User: The target is an FMN-binding domain-containing protein from the FCB group.

Target sequence: MTLALAVLLLTAQNPAAPPAKLVASIARLFGPGTRVDTLRVDTASVLRVSRADSLLGFAAVGNVLGKDQPITFLVAIDPADRLKDVDILVYREPYGGEVAYEPWRRQFRGKSAGDSLRVGKEIRSISGATISVHAVTRGVRRMLSDLTAWHQSGAIR

Starting nanobody, numbered sequentially along the chain: EVQLVESGGGLVRAGGSLRLSCAASLRTSPSTRIMMGWFRQDPGKEREFVAAISLSSGKTSYPDSVKGRFTISKDNARNAVYLQMNNLKPEDTAVYYCAVVLKDLAKQRFYFYWGQGTQVTVSS

Reply: All structures and outcomes discussed here are computed predictions, not measurements.

User: What happens when binder Arg109 changes to Ala?

Reply: This CDR3 arginine forms a salt bridge with target Asp37 but also lies against the like-charged Arg35. The change is predicted to be tolerated, and the starting design remains the current lead. Alanine still touches Asp37, and the pose shifts, adding hydrogen bonds to target Thr38 and Arg35 that may offset the lost bridge.

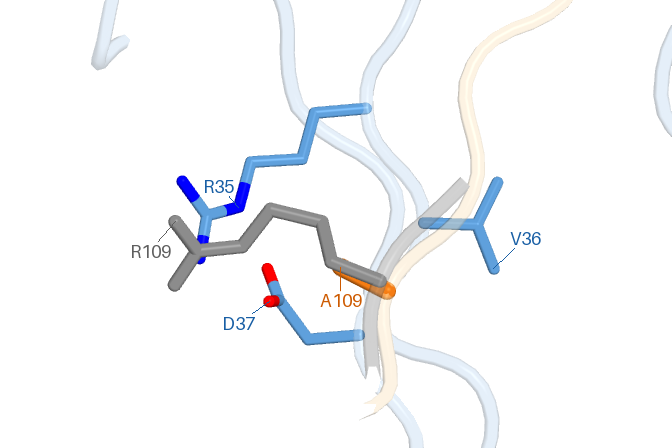
Arg109 to Ala, with the old side chain gray, the new one orange, and target Arg35, Val36 and Asp37 blue. These views use one predicted model apiece and draw its polar contacts as dashes; only those that persist from model to model count as bonds in the text.

User: What about Gln108 to Glu, next door?

Reply: The glutamine only grazes target Asp37 and Thr38. This is a predicted gain and becomes the current lead. In a shifted pose, Glu108 bonds through its backbone to Thr38 and forms a salt bridge with target Arg40, probably anchoring CDR3 along that strand. Framework Glu46 also gains a bridge to target Arg109.

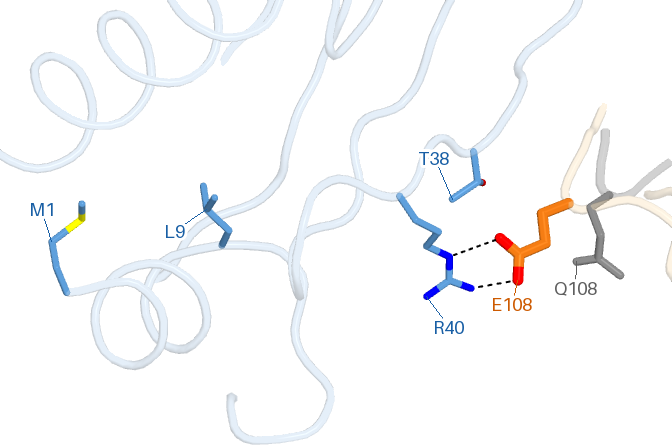
Gln108 to Glu, with target Thr38 and Arg40.

User: And Ser54 to Tyr together with Phe110 to Met?

Reply: Ser54 in CDR2 has no steady contact, while Phe110 in CDR3 touches target Val23 and Val36 and pairs with the latter's backbone. The combination is predicted to be advantageous, and both changes are kept. Met110 retains the Val36 contacts, Tyr54 brushes target Pro19 and Ala20, and binder Met35, Phe39 and Arg47 gain contacts along that helix. Better seating there may explain the gain, though neither change can be credited alone.

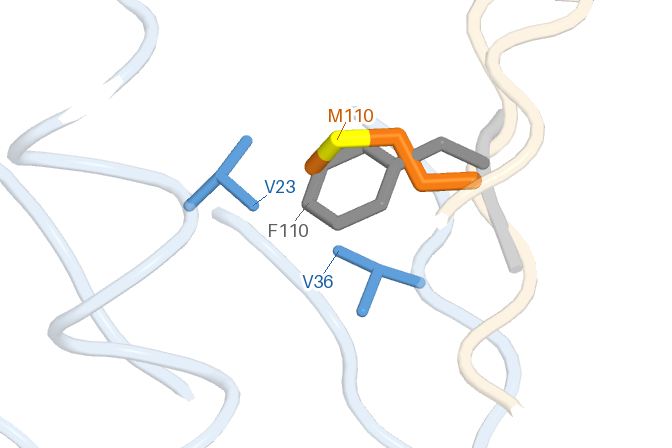
Phe110 to Met, with target Val23 and Val36.

User: How does binder Arg109 to Trp fare?

Reply: The arginine still lies against target Arg35 and pairs with Asp37. The result is a large predicted loss, so it stays. No reliable binding arrangement emerges. Since alanine is tolerated in the earlier design, tryptophan's bulk is a likelier cause than the missing charge.

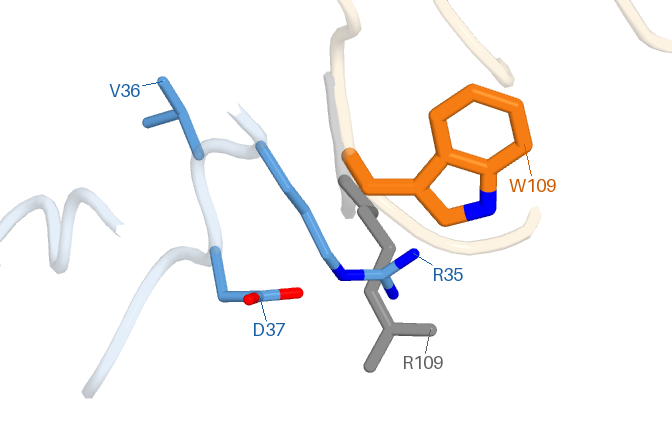
Arg109 to Trp, with target Arg35, Val36 and Asp37.

User: What does Phe112 to Trp do?

Reply: This CDR3 ring sits among target Val23, Ile26, Ala27 and Val36, while its backbone bonds to Gly33 and Thr34. The change is predicted to be severely damaging and is dropped. The nanobody can no longer be placed with confidence, suggesting that the hydrophobic pocket between helix and strand cannot take a larger ring.

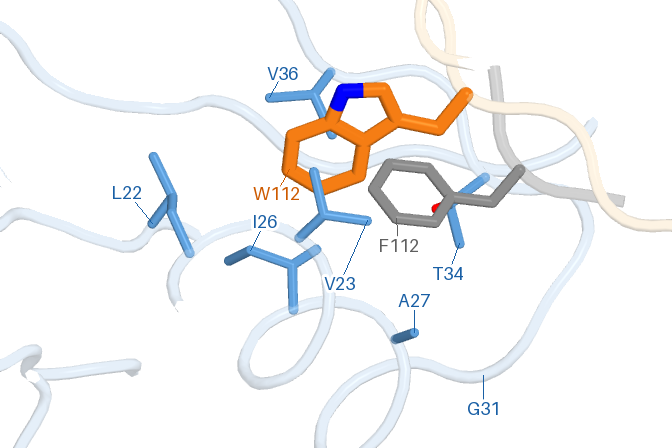
Phe112 to Trp, with target Val23, Ile26, Ala27 and Val36.

User: How about Tyr54 to Leu with Tyr111 to Ile?

Reply: Tyr54 skims target Pro19 and Ala20, and Tyr111 in CDR3 rests on target Arg35. This design shows a large predicted loss, leaving the current lead unchanged. Leu54 has no steady contact, Ile111 hardly reaches target Thr34 and Arg35, and binder Arg47 loses its hydrogen bond to target Arg28. Poorer packing on Arg35 may contribute, but the two effects cannot be separated.

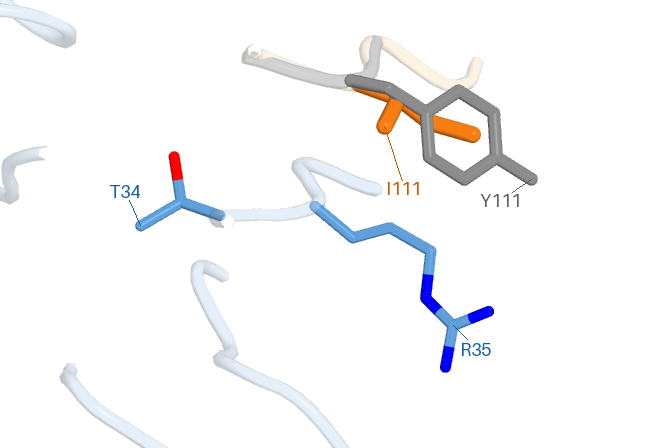
Tyr111 to Ile, with target Thr34 and Arg35.

User: What comes of Lys103 to Ala with Met110 to Phe?

Reply: Lys103 in CDR3 has no lasting contact, and Met110 holds target Val36. The pair is predicted to be damaging and is not kept. Ala103 touches target Leu3, and Phe110 touches Leu10 as well as Val36. The recently gained helix contacts of binder Met35, Phe39 and Arg47 disappear, hinting that methionine at 110 supports that seating.

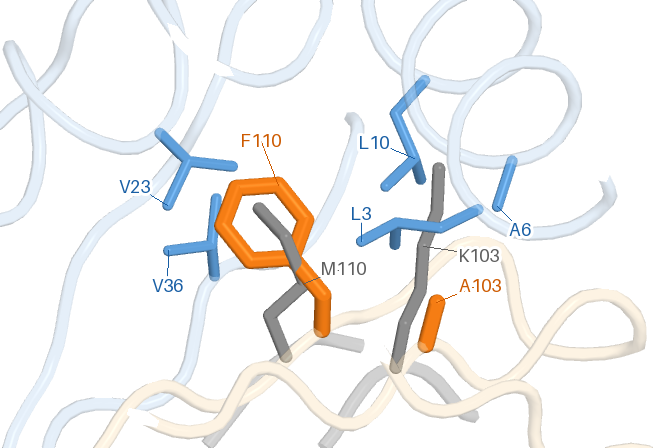
Lys103 to Ala and Met110 to Phe, with target Leu3, Leu10 and Val36.

User: And Lys103 to Met alone?

Reply: The lysine has no steady partner on the target. Replacing it brings a predicted gain, and Met103 joins the current lead. It packs against target Pro18, a nonpolar ring that plausibly suits an uncharged, flexible chain. The gain comes even though binder Glu46 loses a salt bridge to target Arg105.

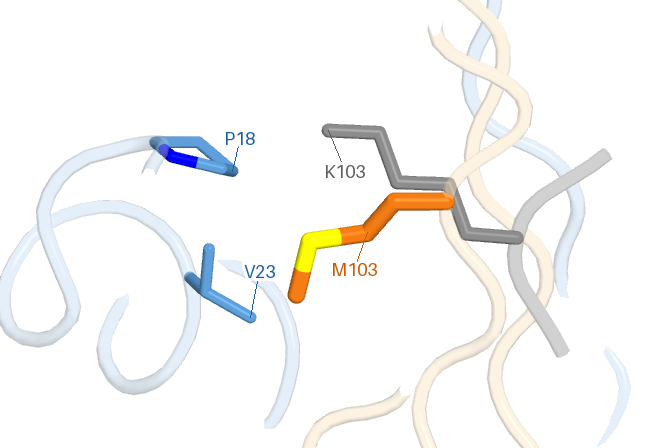
Lys103 to Met, with target Pro18 and Val23.

User: What about Met35 to Leu in CDR1?

Reply: Met35 lies against target Ala20 and Val23. Leucine is predicted to be tolerated, with no advantage, so methionine stays. It touches the same two residues, suggesting that either hydrophobic chain can cover this patch of helix.

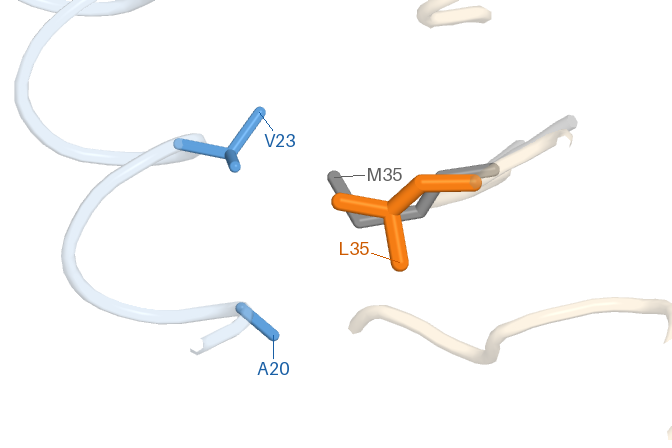
Met35 to Leu, with target Ala20 and Val23.

User: How does Tyr113 to Arg turn out?

Reply: This CDR3 tyrosine has no stable target contact in the current lead. The outcome is a predicted loss, and tyrosine is retained. Arg113 reaches target Gly33, but the pose shifts and binder Arg47 loses its bond to target Arg28. Extra positive charge may be a poor match for this arginine-rich surface.

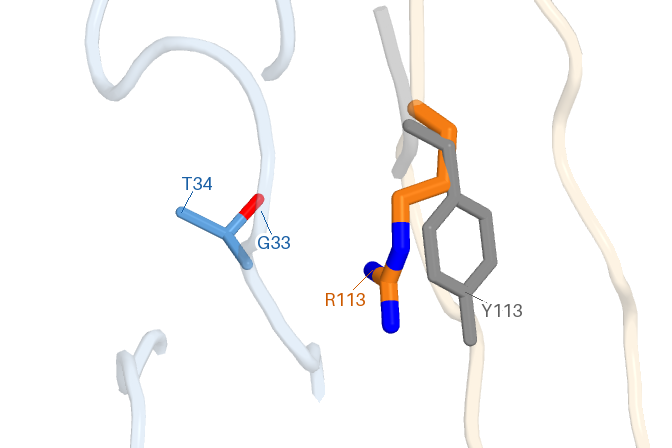
Tyr113 to Arg, with target Gly33 and Thr34.

User: What if Met103 to Trp is combined with Glu108 to Gln?

Reply: Met103 touches target Pro18, while Glu108 engages target Thr38 and Arg40. Together the changes are predicted to be damaging, and neither carries forward. Trp103 still meets Pro18, but Gln108 loses the salt bridge and the backbone bonds. That fits the earlier benefit of glutamate, although tryptophan may share the blame.

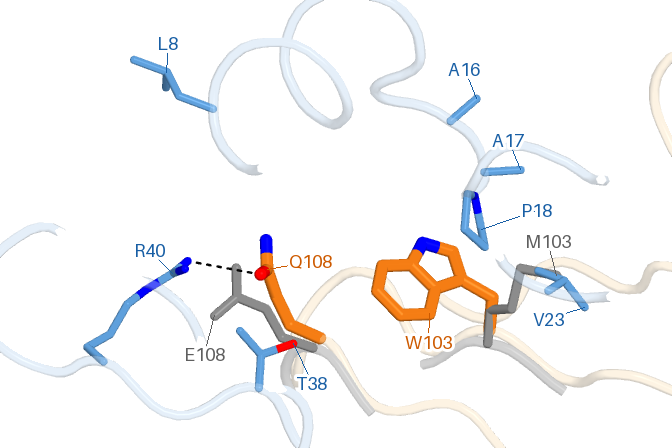
Met103 to Trp and Glu108 to Gln, with target Pro18, Thr38 and Arg40.

User: And Leu55 to Met with Tyr111 to Asp?

Reply: Leu55 in CDR2 makes no steady contact, and Tyr111 leans on target Arg35. This design is predicted to be advantageous and becomes the current lead. Asp111 keeps the packing and adds a salt bridge to Arg35, whereas Met55 still finds no partner. The charge pair is the likelier cause, though it is not tested alone.

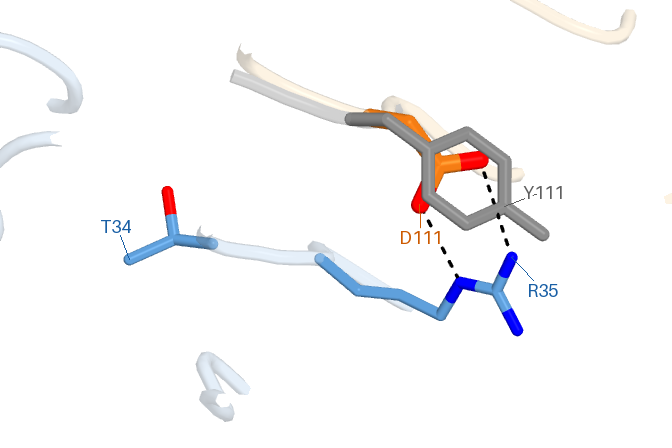
Tyr111 to Asp, with target Thr34 and Arg35.

User: What follows from Val101 to Tyr with Met110 to Asp?

Reply: These CDR3 residues pack against target Val23 and Val36, respectively. A large predicted loss rules the pair out. There is no dependable pose to interpret, but tyrosine could crowd the helix, and aspartate would put a charge against a nonpolar surface.

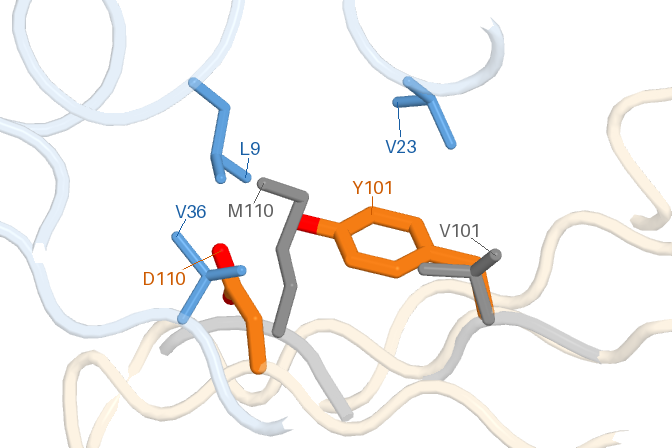
Val101 to Tyr and Met110 to Asp, laid onto the earlier design's pose, with target Val23 and Val36.

User: How about Met110 to Thr with Asp111 to Asn?

Reply: Met110 covers target Val36, and Asp111 pairs with target Arg35. The changes are predicted to be strongly damaging, so the current lead stands. The binding arrangement becomes uncertain. Threonine offers less hydrophobic reach and asparagine cannot form a salt bridge, so either or both could be responsible.

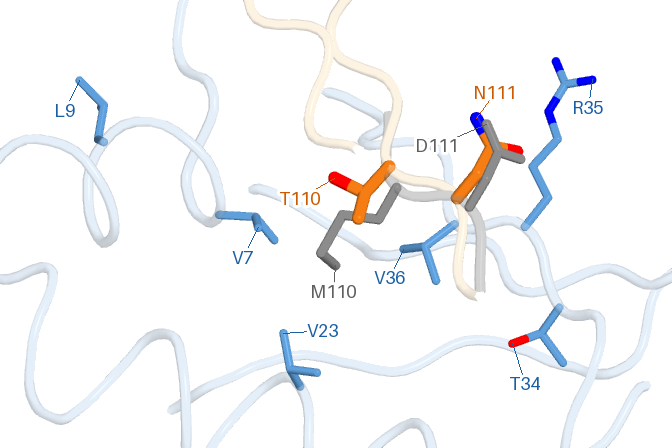
Met110 to Thr and Asp111 to Asn, with target Arg35 and Val36.

User: What does Phe112 to Pro give?

Reply: Phe112 fills the pocket beside the target helix and pairs with the backbone of target Gly33 and Thr34. The predicted loss is large, and phenylalanine stays. No convincing pose is found. Proline lacks both the aromatic ring and a backbone amide hydrogen, so it probably disrupts packing and strand pairing together.

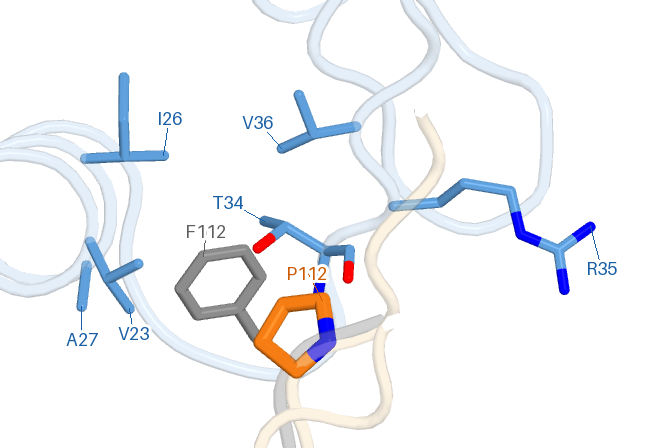
Phe112 to Pro, laid onto the earlier design's pose, with target Val23, Ile26, Ala27 and Thr34.

User: And Glu108 to Phe with Asp111 to Glu?

Reply: The existing acids form salt bridges with target Arg40 and Arg35, respectively. This design is predicted to be highly damaging and is set aside. Phe108 keeps the backbone bonds to target Thr38 and Glu111 still touches Arg35, but both bridges vanish, the likely reason for the loss. Negative charge at 111 apparently does not guarantee a bridge.

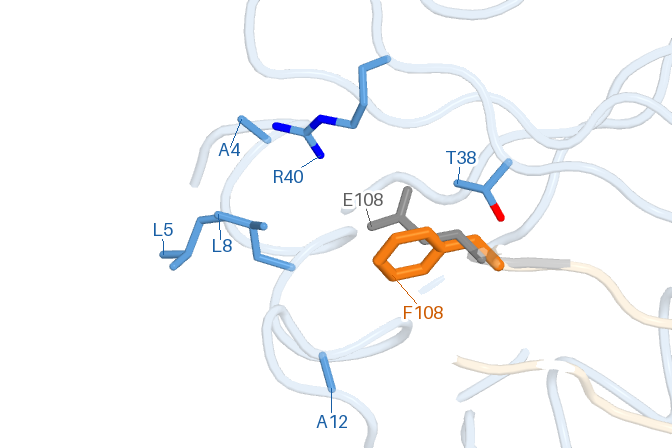
Glu108 to Phe, with target Thr38 and Arg40.

User: What happens with Tyr54 to Phe?

Reply: Tyr54 lightly touches target Pro19, Ala20 and Val23. The change is predicted to be neutral, and the current lead keeps tyrosine. Phe54 packs against Ala20, and the similar outcome suggests that the hydroxyl contributes little.

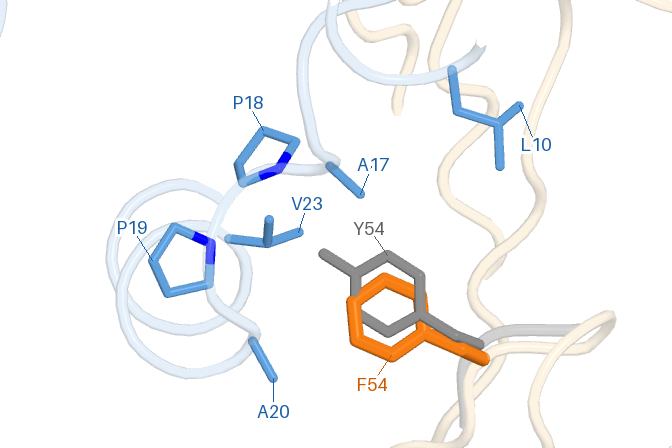
Tyr54 to Phe, with target Pro19, Ala20 and Val23.

User: How does Tyr54 to Gln with Phe112 to Leu fare?

Reply: Tyr54 skims the start of the target helix, while Phe112 contacts target Val23, Ile26, Ala27 and Val36. The pair gives a predicted loss and is not adopted. The pose shifts, and Gln54 has no steady contact. Leu112 preserves the backbone bonds but no longer reaches Val23 or Val36. An underfilled pocket is plausible, though glutamine may also matter.

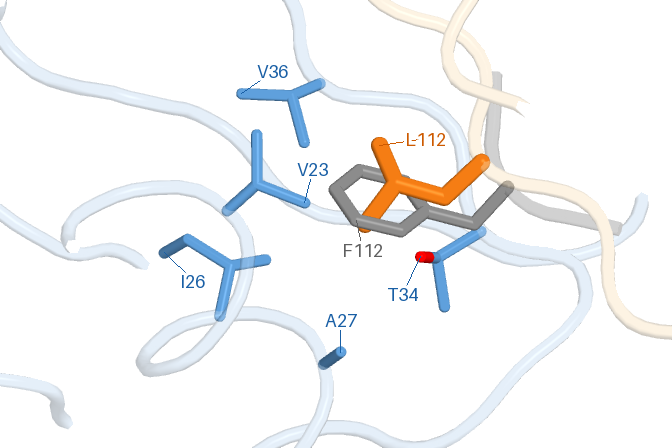
Phe112 to Leu, with target Val23, Ile26, Ala27 and Val36.

User: Which design is best overall?

Reply: It is the current lead, carrying Ser54 to Tyr, Leu55 to Met, Lys103 to Met, Gln108 to Glu, Phe110 to Met and Tyr111 to Asp. It shows a large predicted gain over the start, with a confidently modelled interface.

Final sequence: EVQLVESGGGLVRAGGSLRLSCAASLRTSPSTRIMMGWFRQDPGKEREFVAAIYMSSGKTSYPDSVKGRFTISKDNARNAVYLQMNNLKPEDTAVYYCAVVLMDLAKERMDFYWGQGTQVTVSS

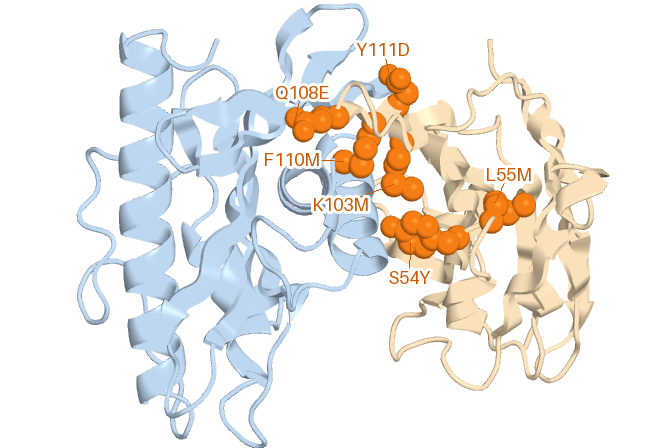
The final complex, with the target pale blue, the binder pale orange and side chains that differ from the start as orange spheres.

User: What does this target want from a binder?

Reply: The predictions favor a CDR3 that runs along the target strand from Gly33 to Thr38, held by backbone hydrogen bonds from binder positions 108, 110 and 112. Acidic side chains complement the nearby arginines, with Glu108 meeting target Arg40 and Asp111 meeting target Arg35.

They also favor well-sized hydrophobic groups: Phe112 between helix and strand, Met110 on target Val36, Met103 on target Pro18, and Val101 with Met35 or Leu35 on target Val23. Framework Phe39, Phe49 and Trp114 cover more of the helix, while Glu46 and Arg47 engage target Arg28. Either tyrosine or phenylalanine serves at binder position 54.

The predictions argue against tryptophan or proline at binder position 112, tryptophan at 109 and arginine at 113. With less certainty, because those changes come in pairs, they also discourage leucine at 112, short polar residues at 110, extra bulk at 101, and giving up the salt bridges at 108 and 111.